Scientist: The surface this binder covers is a patch of strands and loops on a bacterial peptidase family U32 C-terminal domain-containing protein. The binder is a 72-residue minibinder.

The target sequence is: MAKGVINLKQVGQVTHYYDKISVAVINLSSKLKVGETVKFSHHDDEFTQTVSSMQKDHQVIEKAGKGEEIAIKTDKKVKSGDKVYLVS

The starting design is: SEENAGLTPEEKIEHGKFLLKILVTLKFAMMKNAAIKMRAEGKSEEEILATVRPIIDEMLREMRLIIKDALN

This is the structural model for those sequences.
Amino acid sequence: MAKGVINLKQVGQVTHYYDKISVAVINLSSKLKVGETVKFSHHDDEFTQTVSSMQKDHQVIEKAGKGEEIAIKTDKKVKSGDKVYLVS
Amino acid sequence: SEENAGLTPEEKIEHGKFLLKILVTLKFAMMKNAAIKMRAEGKSEEEILATVRPIIDEMLREMRLIIKDALN
């Protein structure tokens, strides 16, 4: 059992998903940077991905913090309420 | 789509414009990053254009879907 898998830090929650463009809006509860790996979790459907880009207010950003809402392209479909965890 | 349920015609247009801004920002960031990486690898302009063309094609397909929903 890997130590990091037991207690992943939640960094946000999906507030909306734009299906046509595969973009999730996430309300952050902790810092997040481009290049980090996150896990999206919804019951039995979870997956990890690298944050390859982030947007806020239609501008590309490299990092964001607690209380900010940001947009990320997702590799798989997510939905409002899904939790986002930092993996690395 | 579910995103447009219950919206007025004006709200559908504004939602479509909002989505188009996100999409274009994303796709141009993808193309820029690919071009920077490939130039650093010594790739030709023709090779770079061939790599970014599918990104452009996908963007156009996604734009058509957004516009269709905004107008219906």

How do the two meet?

Colleague: The binder's first helix lies across the target's Tyr18, Ile21, Val23, Gln55, His58 and Val60. Its second helix meets target Lys20 and Ile21, and its N-terminal loop reaches target Tyr18, Asp19 and Lys20. Every structure and binding outcome here comes from computation, with no measurement behind it.

Scientist: The first trial is S1N, at the tip of that loop, where binder Ser1 hydrogen-bonds to target Lys20. What happens?

Colleague: The replacement is predicted to be tolerated, ranking about level with the start. Asn1 makes no lasting contact with the target, so the serine's bond probably contributes little. The starting design remains the baseline, the best design so far, on which each trial is built.

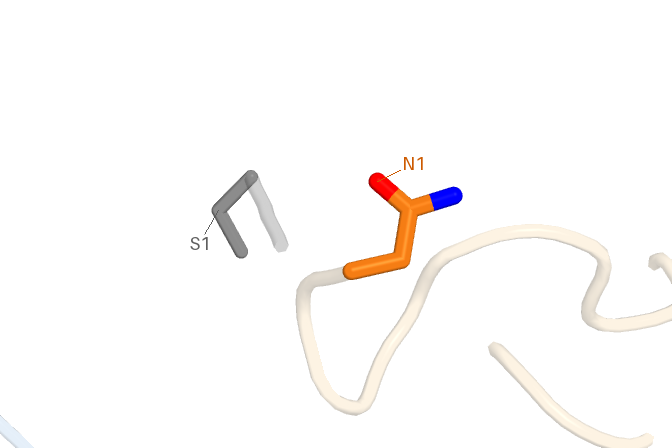
S1N, with the old binder laid onto the new pose, shows the old side chain in gray and the new in orange, while target residues, blue in close-ups, are too distant to appear. These views use one predicted model apiece and draw its polar contacts as dashes; the description keeps to bonds found in a majority of the models.

Scientist: Ile66, on the binder's second helix, rests against target Lys20 and Ile21. How does I66K fare?

Colleague: It ranks worse and is dropped, and the variant cannot be placed reliably on the target. A positive charge probably sits poorly beside the target's own lysine and nonpolar isoleucine.

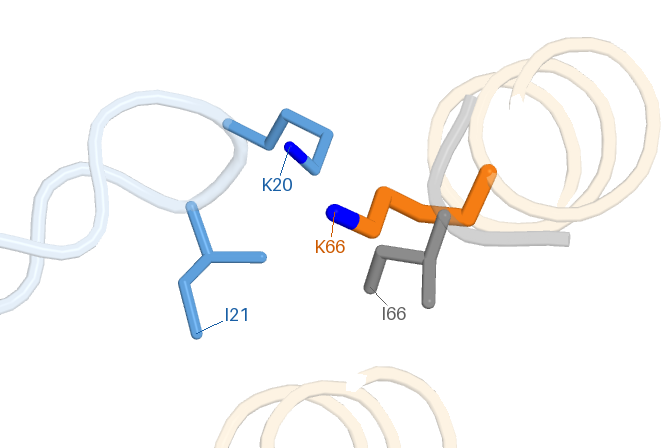
I66K is laid onto the earlier design's pose, beside target Lys20 and Ile21.

Scientist: In the first helix, binder Ile22 touches target Ile21, Val23 and His58, with a backbone hydrogen bond to Gln55. What about I22L?

Colleague: Predicted binding is essentially unchanged, so the baseline keeps isoleucine. Leu22 retains the backbone bond and target Val23, trading Ile21 and His58 for packing against Tyr18 and Gln55. An equally sized hydrophobic side chain seems to serve about as well.

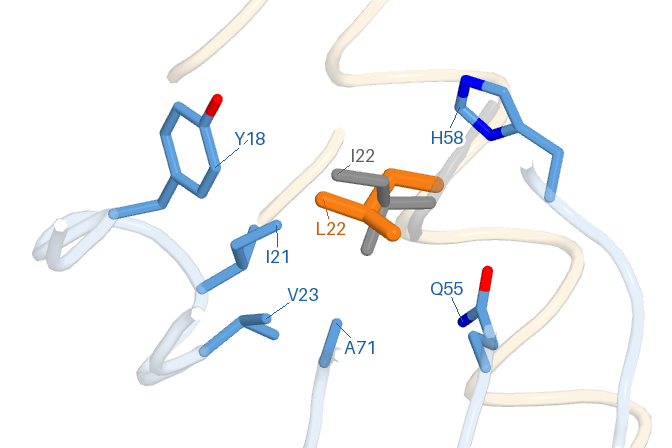
I22L appears among target Tyr18, Ile21, Val23, Gln55, His58 and Ala71.

Scientist: Binder Leu19, in the same helix, lies against target Tyr18. What does L19N do?

Colleague: It comes out behind in the prediction, with no dependable bound arrangement to inspect. Asparagine is near leucine in size, but its polar amide is presumably a poorer partner for the ring. Leucine stays.

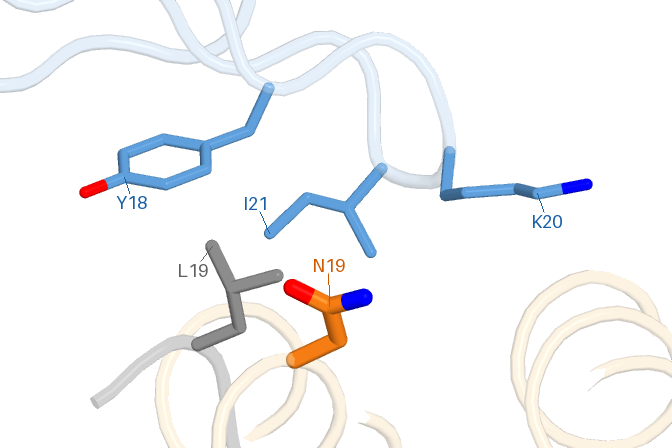
L19N is shown with target Tyr18, Lys20 and Ile21.

Scientist: And L19F, putting an aromatic ring where that leucine meets target Tyr18?

Colleague: Predicted binding is weaker than the baseline's, and the binder's placement is uncertain. Phenylalanine is hydrophobic too, so the loss suggests that size or shape also matters here.

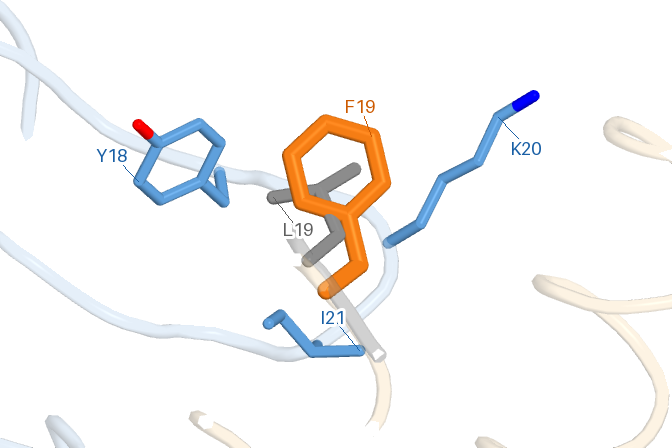
Target Tyr18, Lys20 and Ile21 accompany L19F.

Scientist: L19Y exchanges the same leucine, against target Tyr18, for a ring bearing a hydroxyl. How does that trial go?

Colleague: It ranks worse, and Leu19 is retained. No trustworthy pose emerges, so I can only infer that the hydroxyl fails to compensate for a bulky, flat ring.

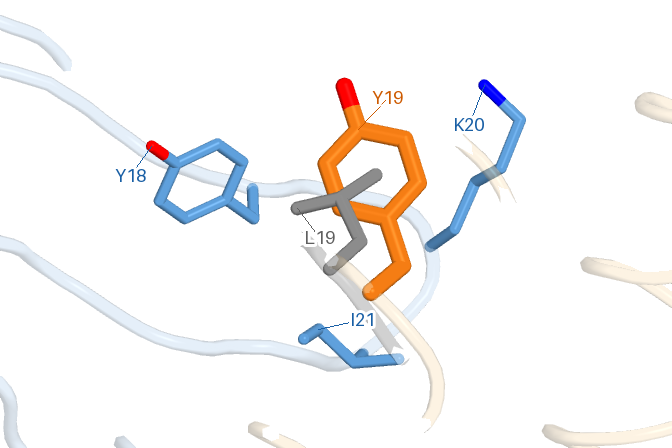
L19Y is drawn near target Tyr18, Lys20 and Ile21.

Scientist: Back at binder Ile22, among target Ile21, Val23 and His58, what comes of I22W?

Colleague: That replacement is predicted to be damaging and is set aside. Its contacts cannot be assigned with confidence. Since leucine is tolerated, the indole may simply be too large for this central position.

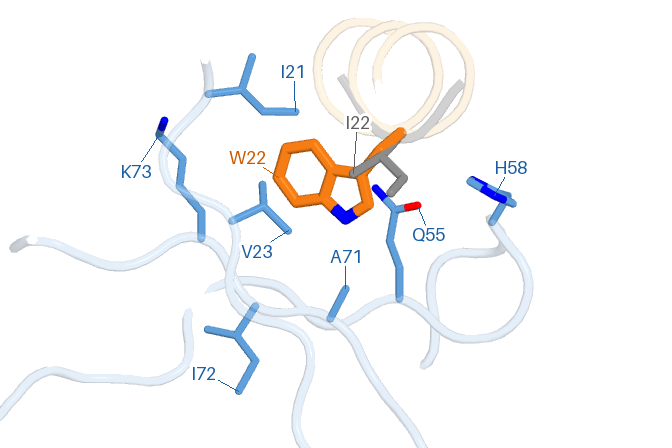
I22W is shown amid target residues including Ile21, Val23, Gln55 and His58.

Scientist: I66V takes one carbon from the binder side chain resting on target Lys20 and Ile21. What is the result?

Colleague: It comes out ahead in the prediction and becomes the baseline. Val66 only grazes those two residues, while binder Leu26 gains contact with target Met54. A smaller side chain may let the helices settle differently against the target.

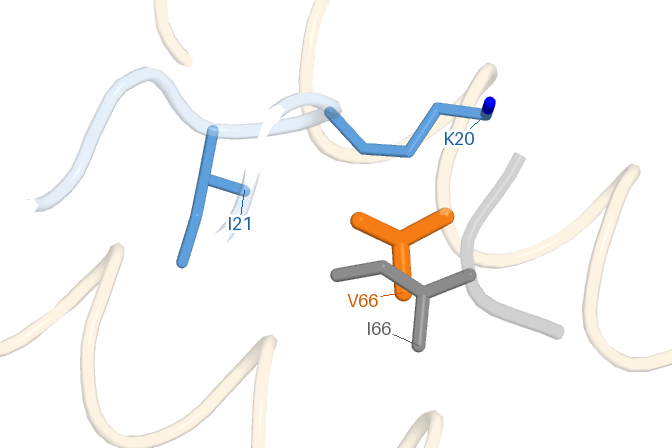
I66V appears beside target Lys20 and Ile21.

Scientist: In this baseline, Glu3 in the binder's loop just brushes target His16, Tyr17, Tyr18 and Asp19. What does E3G do?

Colleague: The design ranks worse, so glutamate stays. Gly3 has no persistent contact with the target. Such light contacts hardly explain the loss, though glycine's flexibility may loosen the loop.

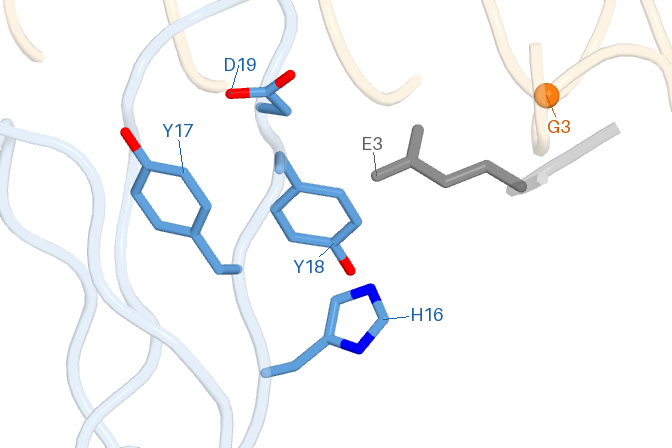
E3G is drawn with target His16, Tyr17, Tyr18 and Asp19.

Scientist: Binder Glu62, on the second helix, lies against target Ile21 and forms a salt bridge with target Lys73. How about E62L?

Colleague: It is predicted to be tolerated, leaving the baseline as it is. Leu62 merely skims target Lys20 and Ile21, and binder Leu26 loses its packing against target Val23, Ser53 and Met54. The salt bridge appears dispensable, but the contacts don't explain why those other losses cost so little.

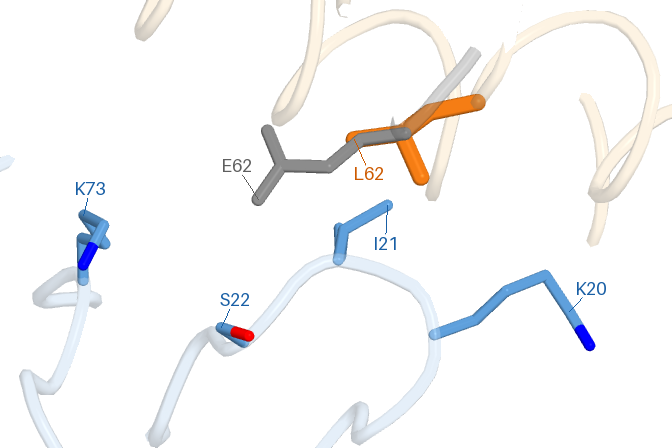
E62L is shown with target Lys20, Ile21, Ser22 and Lys73.

Scientist: E62Q turns that same glutamate, beside target Ile21 and Lys73, into a neutral amide. Where does it rank?

Colleague: Far better, and it is carried forward with I66V. Gln62 gives up the salt bridge, stays against target Ile21 and hydrogen-bonds to its backbone, although binder Leu26 loses contact with target Met54 and Gln55. An amide can donate a hydrogen bond, which neither a charged carboxylate nor leucine's side chain can, and that may be why it suits this target loop.

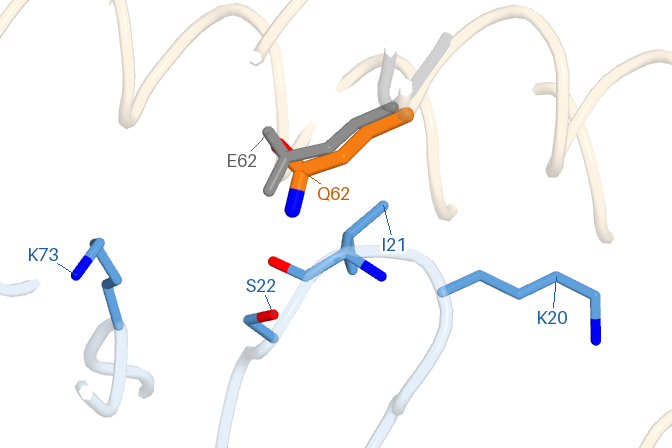
Target Lys20, Ile21, Ser22 and Lys73 are drawn around E62Q.

Scientist: Binder Thr25, in the first helix, leans on target Gln55. What happens with T25K?

Colleague: Predicted binding is weaker, and threonine is kept. Lys25 hydrogen-bonds to the backbone of target His58, binder Leu26 regains target Gln55, and binder Gln62 bonds to target Ser22. These gains don't account for the result. Perhaps restraining a long, flexible lysine is a poor exchange for threonine's compact fit.

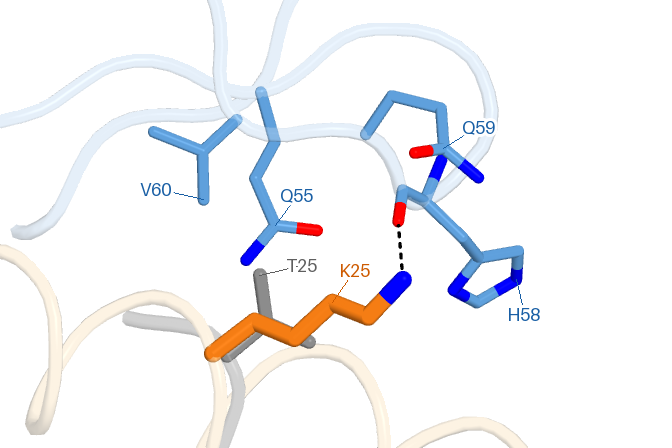
T25K appears with target Gln55, His58, Gln59 and Val60.

Scientist: Phe18, on the binder's first helix, contacts target Tyr18 and His58. What of F18W?

Colleague: It comes out behind the baseline in the prediction. Trp18 keeps both partners and adds a hydrogen bond to His58, so the contacts offer no clear cause. The larger ring may fit less comfortably.

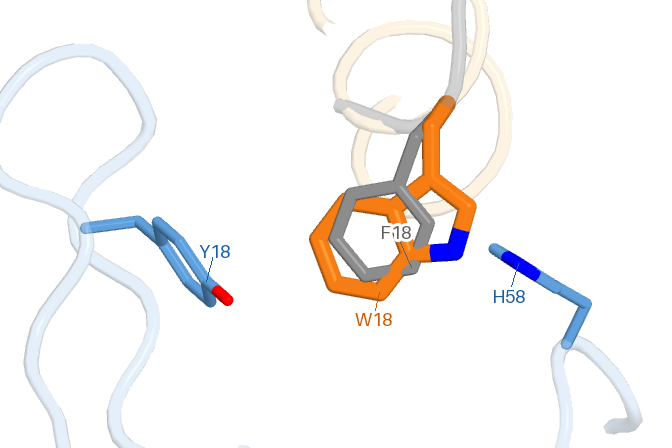
F18W is shown beside target Tyr18 and His58.

Scientist: V66D places an aspartate where binder Val66 lightly touches target Lys20 and Ile21. How does it compare?

Colleague: It ranks far worse, with no reliable bound pose, and valine stays. Although aspartate could in principle pair with the lysine, both charges fare badly at this position. Stripping water from a charged group beside target Ile21 is probably costly.

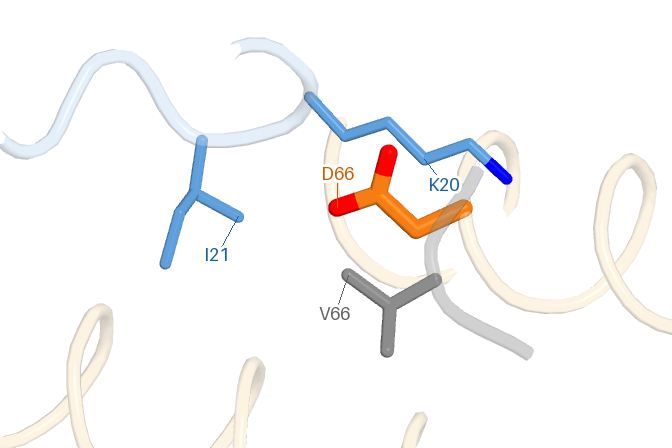
V66D is drawn next to target Lys20 and Ile21.

Scientist: Further along the first helix, binder Met30 rests against target Lys73. What does M30E bring?

Colleague: The replacement is predicted to be advantageous and joins the baseline. Glu30 lies against target Ser52 and Lys73. Binder Leu26 gains a backbone hydrogen bond to target Ser53 and regains Met54, while binder Ile22 exchanges its backbone bond to target Gln55 for packing. An acid plausibly suits this polar, positively charged edge, though no salt bridge is modelled.

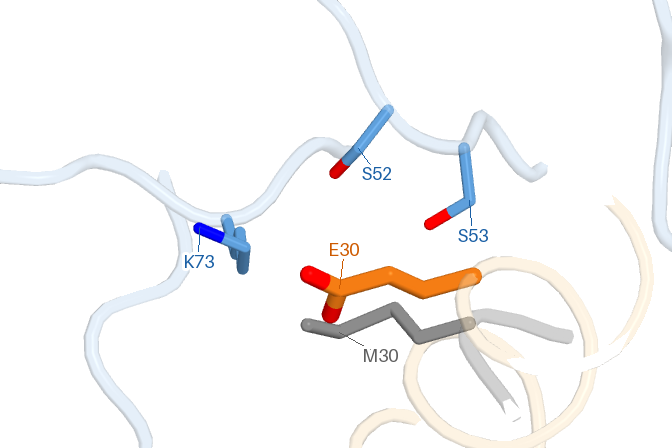
M30E appears with target Ser52, Ser53 and Lys73.

Scientist: F18G removes the binder ring that meets target Tyr18 and His58. What follows?

Colleague: Predicted binding is weaker, so the baseline keeps phenylalanine. Gly18 holds no stable contact, and binder Ile22 also loses target His58. The ring probably supports packing around it, and glycine may destabilize the helix as well.

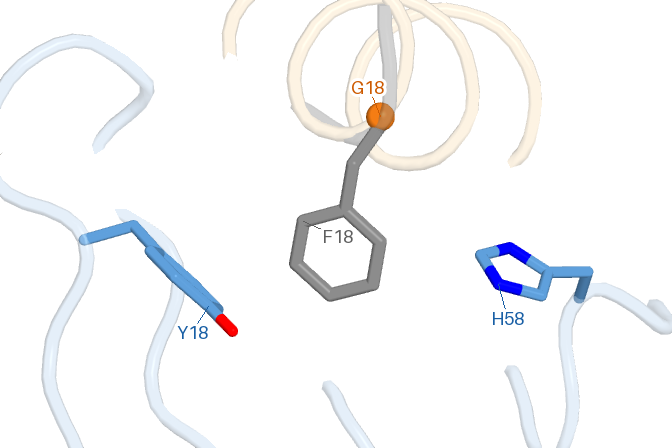
Target Tyr18 and His58 are shown with F18G.

Scientist: Binder Leu19 now touches both Tyr18 and Ile21 of the target. How does L19D turn out?

Colleague: It is predicted to be severely damaging and is not kept. Asp19 scarcely reaches either residue. Binder Ile22 picks up target Tyr18 and reverts from packing against target Gln55 to a backbone bond with it. A short, charged side chain likely leaves this hydrophobic patch poorly covered.

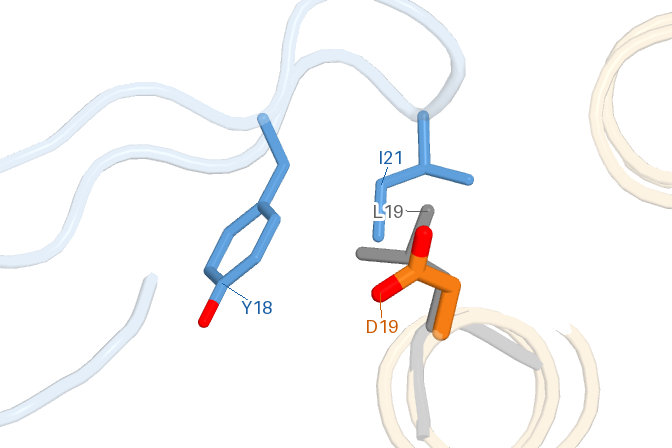
L19D is drawn beside target Tyr18 and Ile21.

Scientist: Which design ranks best overall?

Colleague: The one carrying M30E+E62Q+I66V. It ranks far better than the start, and its interface is predicted with confidence.

Its sequence is: SEENAGLTPEEKIEHGKFLLKILVTLKFAEMKNAAIKMRAEGKSEEEILATVRPIIDEMLRQMRLVIKDALN

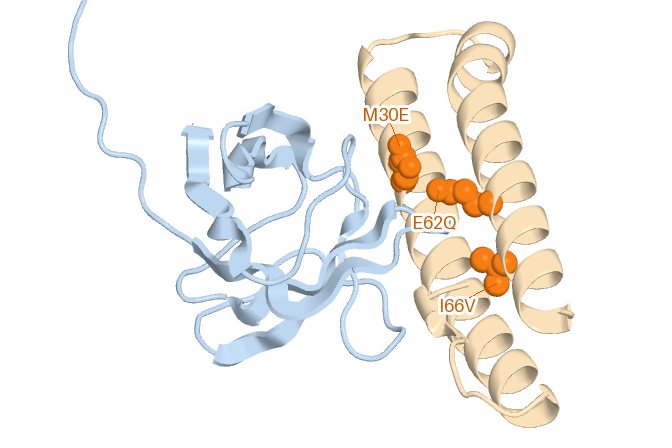
The whole final complex has the target in pale blue and the binder in pale orange, with the side chains of M30E+E62Q+I66V as orange spheres.

Scientist: What does this target want from a binder?

Colleague: The predictions favor a closely fitted hydrophobic face on the first helix. That means phenylalanine at binder position 18 against target Tyr18 and His58, leucine at 19 against target Tyr18 and Ile21, and isoleucine or leucine at 22 over target Val23. Binder Leu26 also packs broadly, against target Val23, Ser53, Met54, Gln55, Ala71 and Ile72, though no trial replaces it.

Around that core, they favor threonine over lysine at binder position 25, glutamate at 30 near target Lys73, and a small nonpolar valine at 66. Glutamine at 62 gives the largest predicted gain, and in the final model it hydrogen-bonds to target Ser22 and the backbone of Ile21. They disfavor larger rings at binder positions 18, 19 and 22, polar side chains at 19, either charge at 66, and glycine at 3 or 18.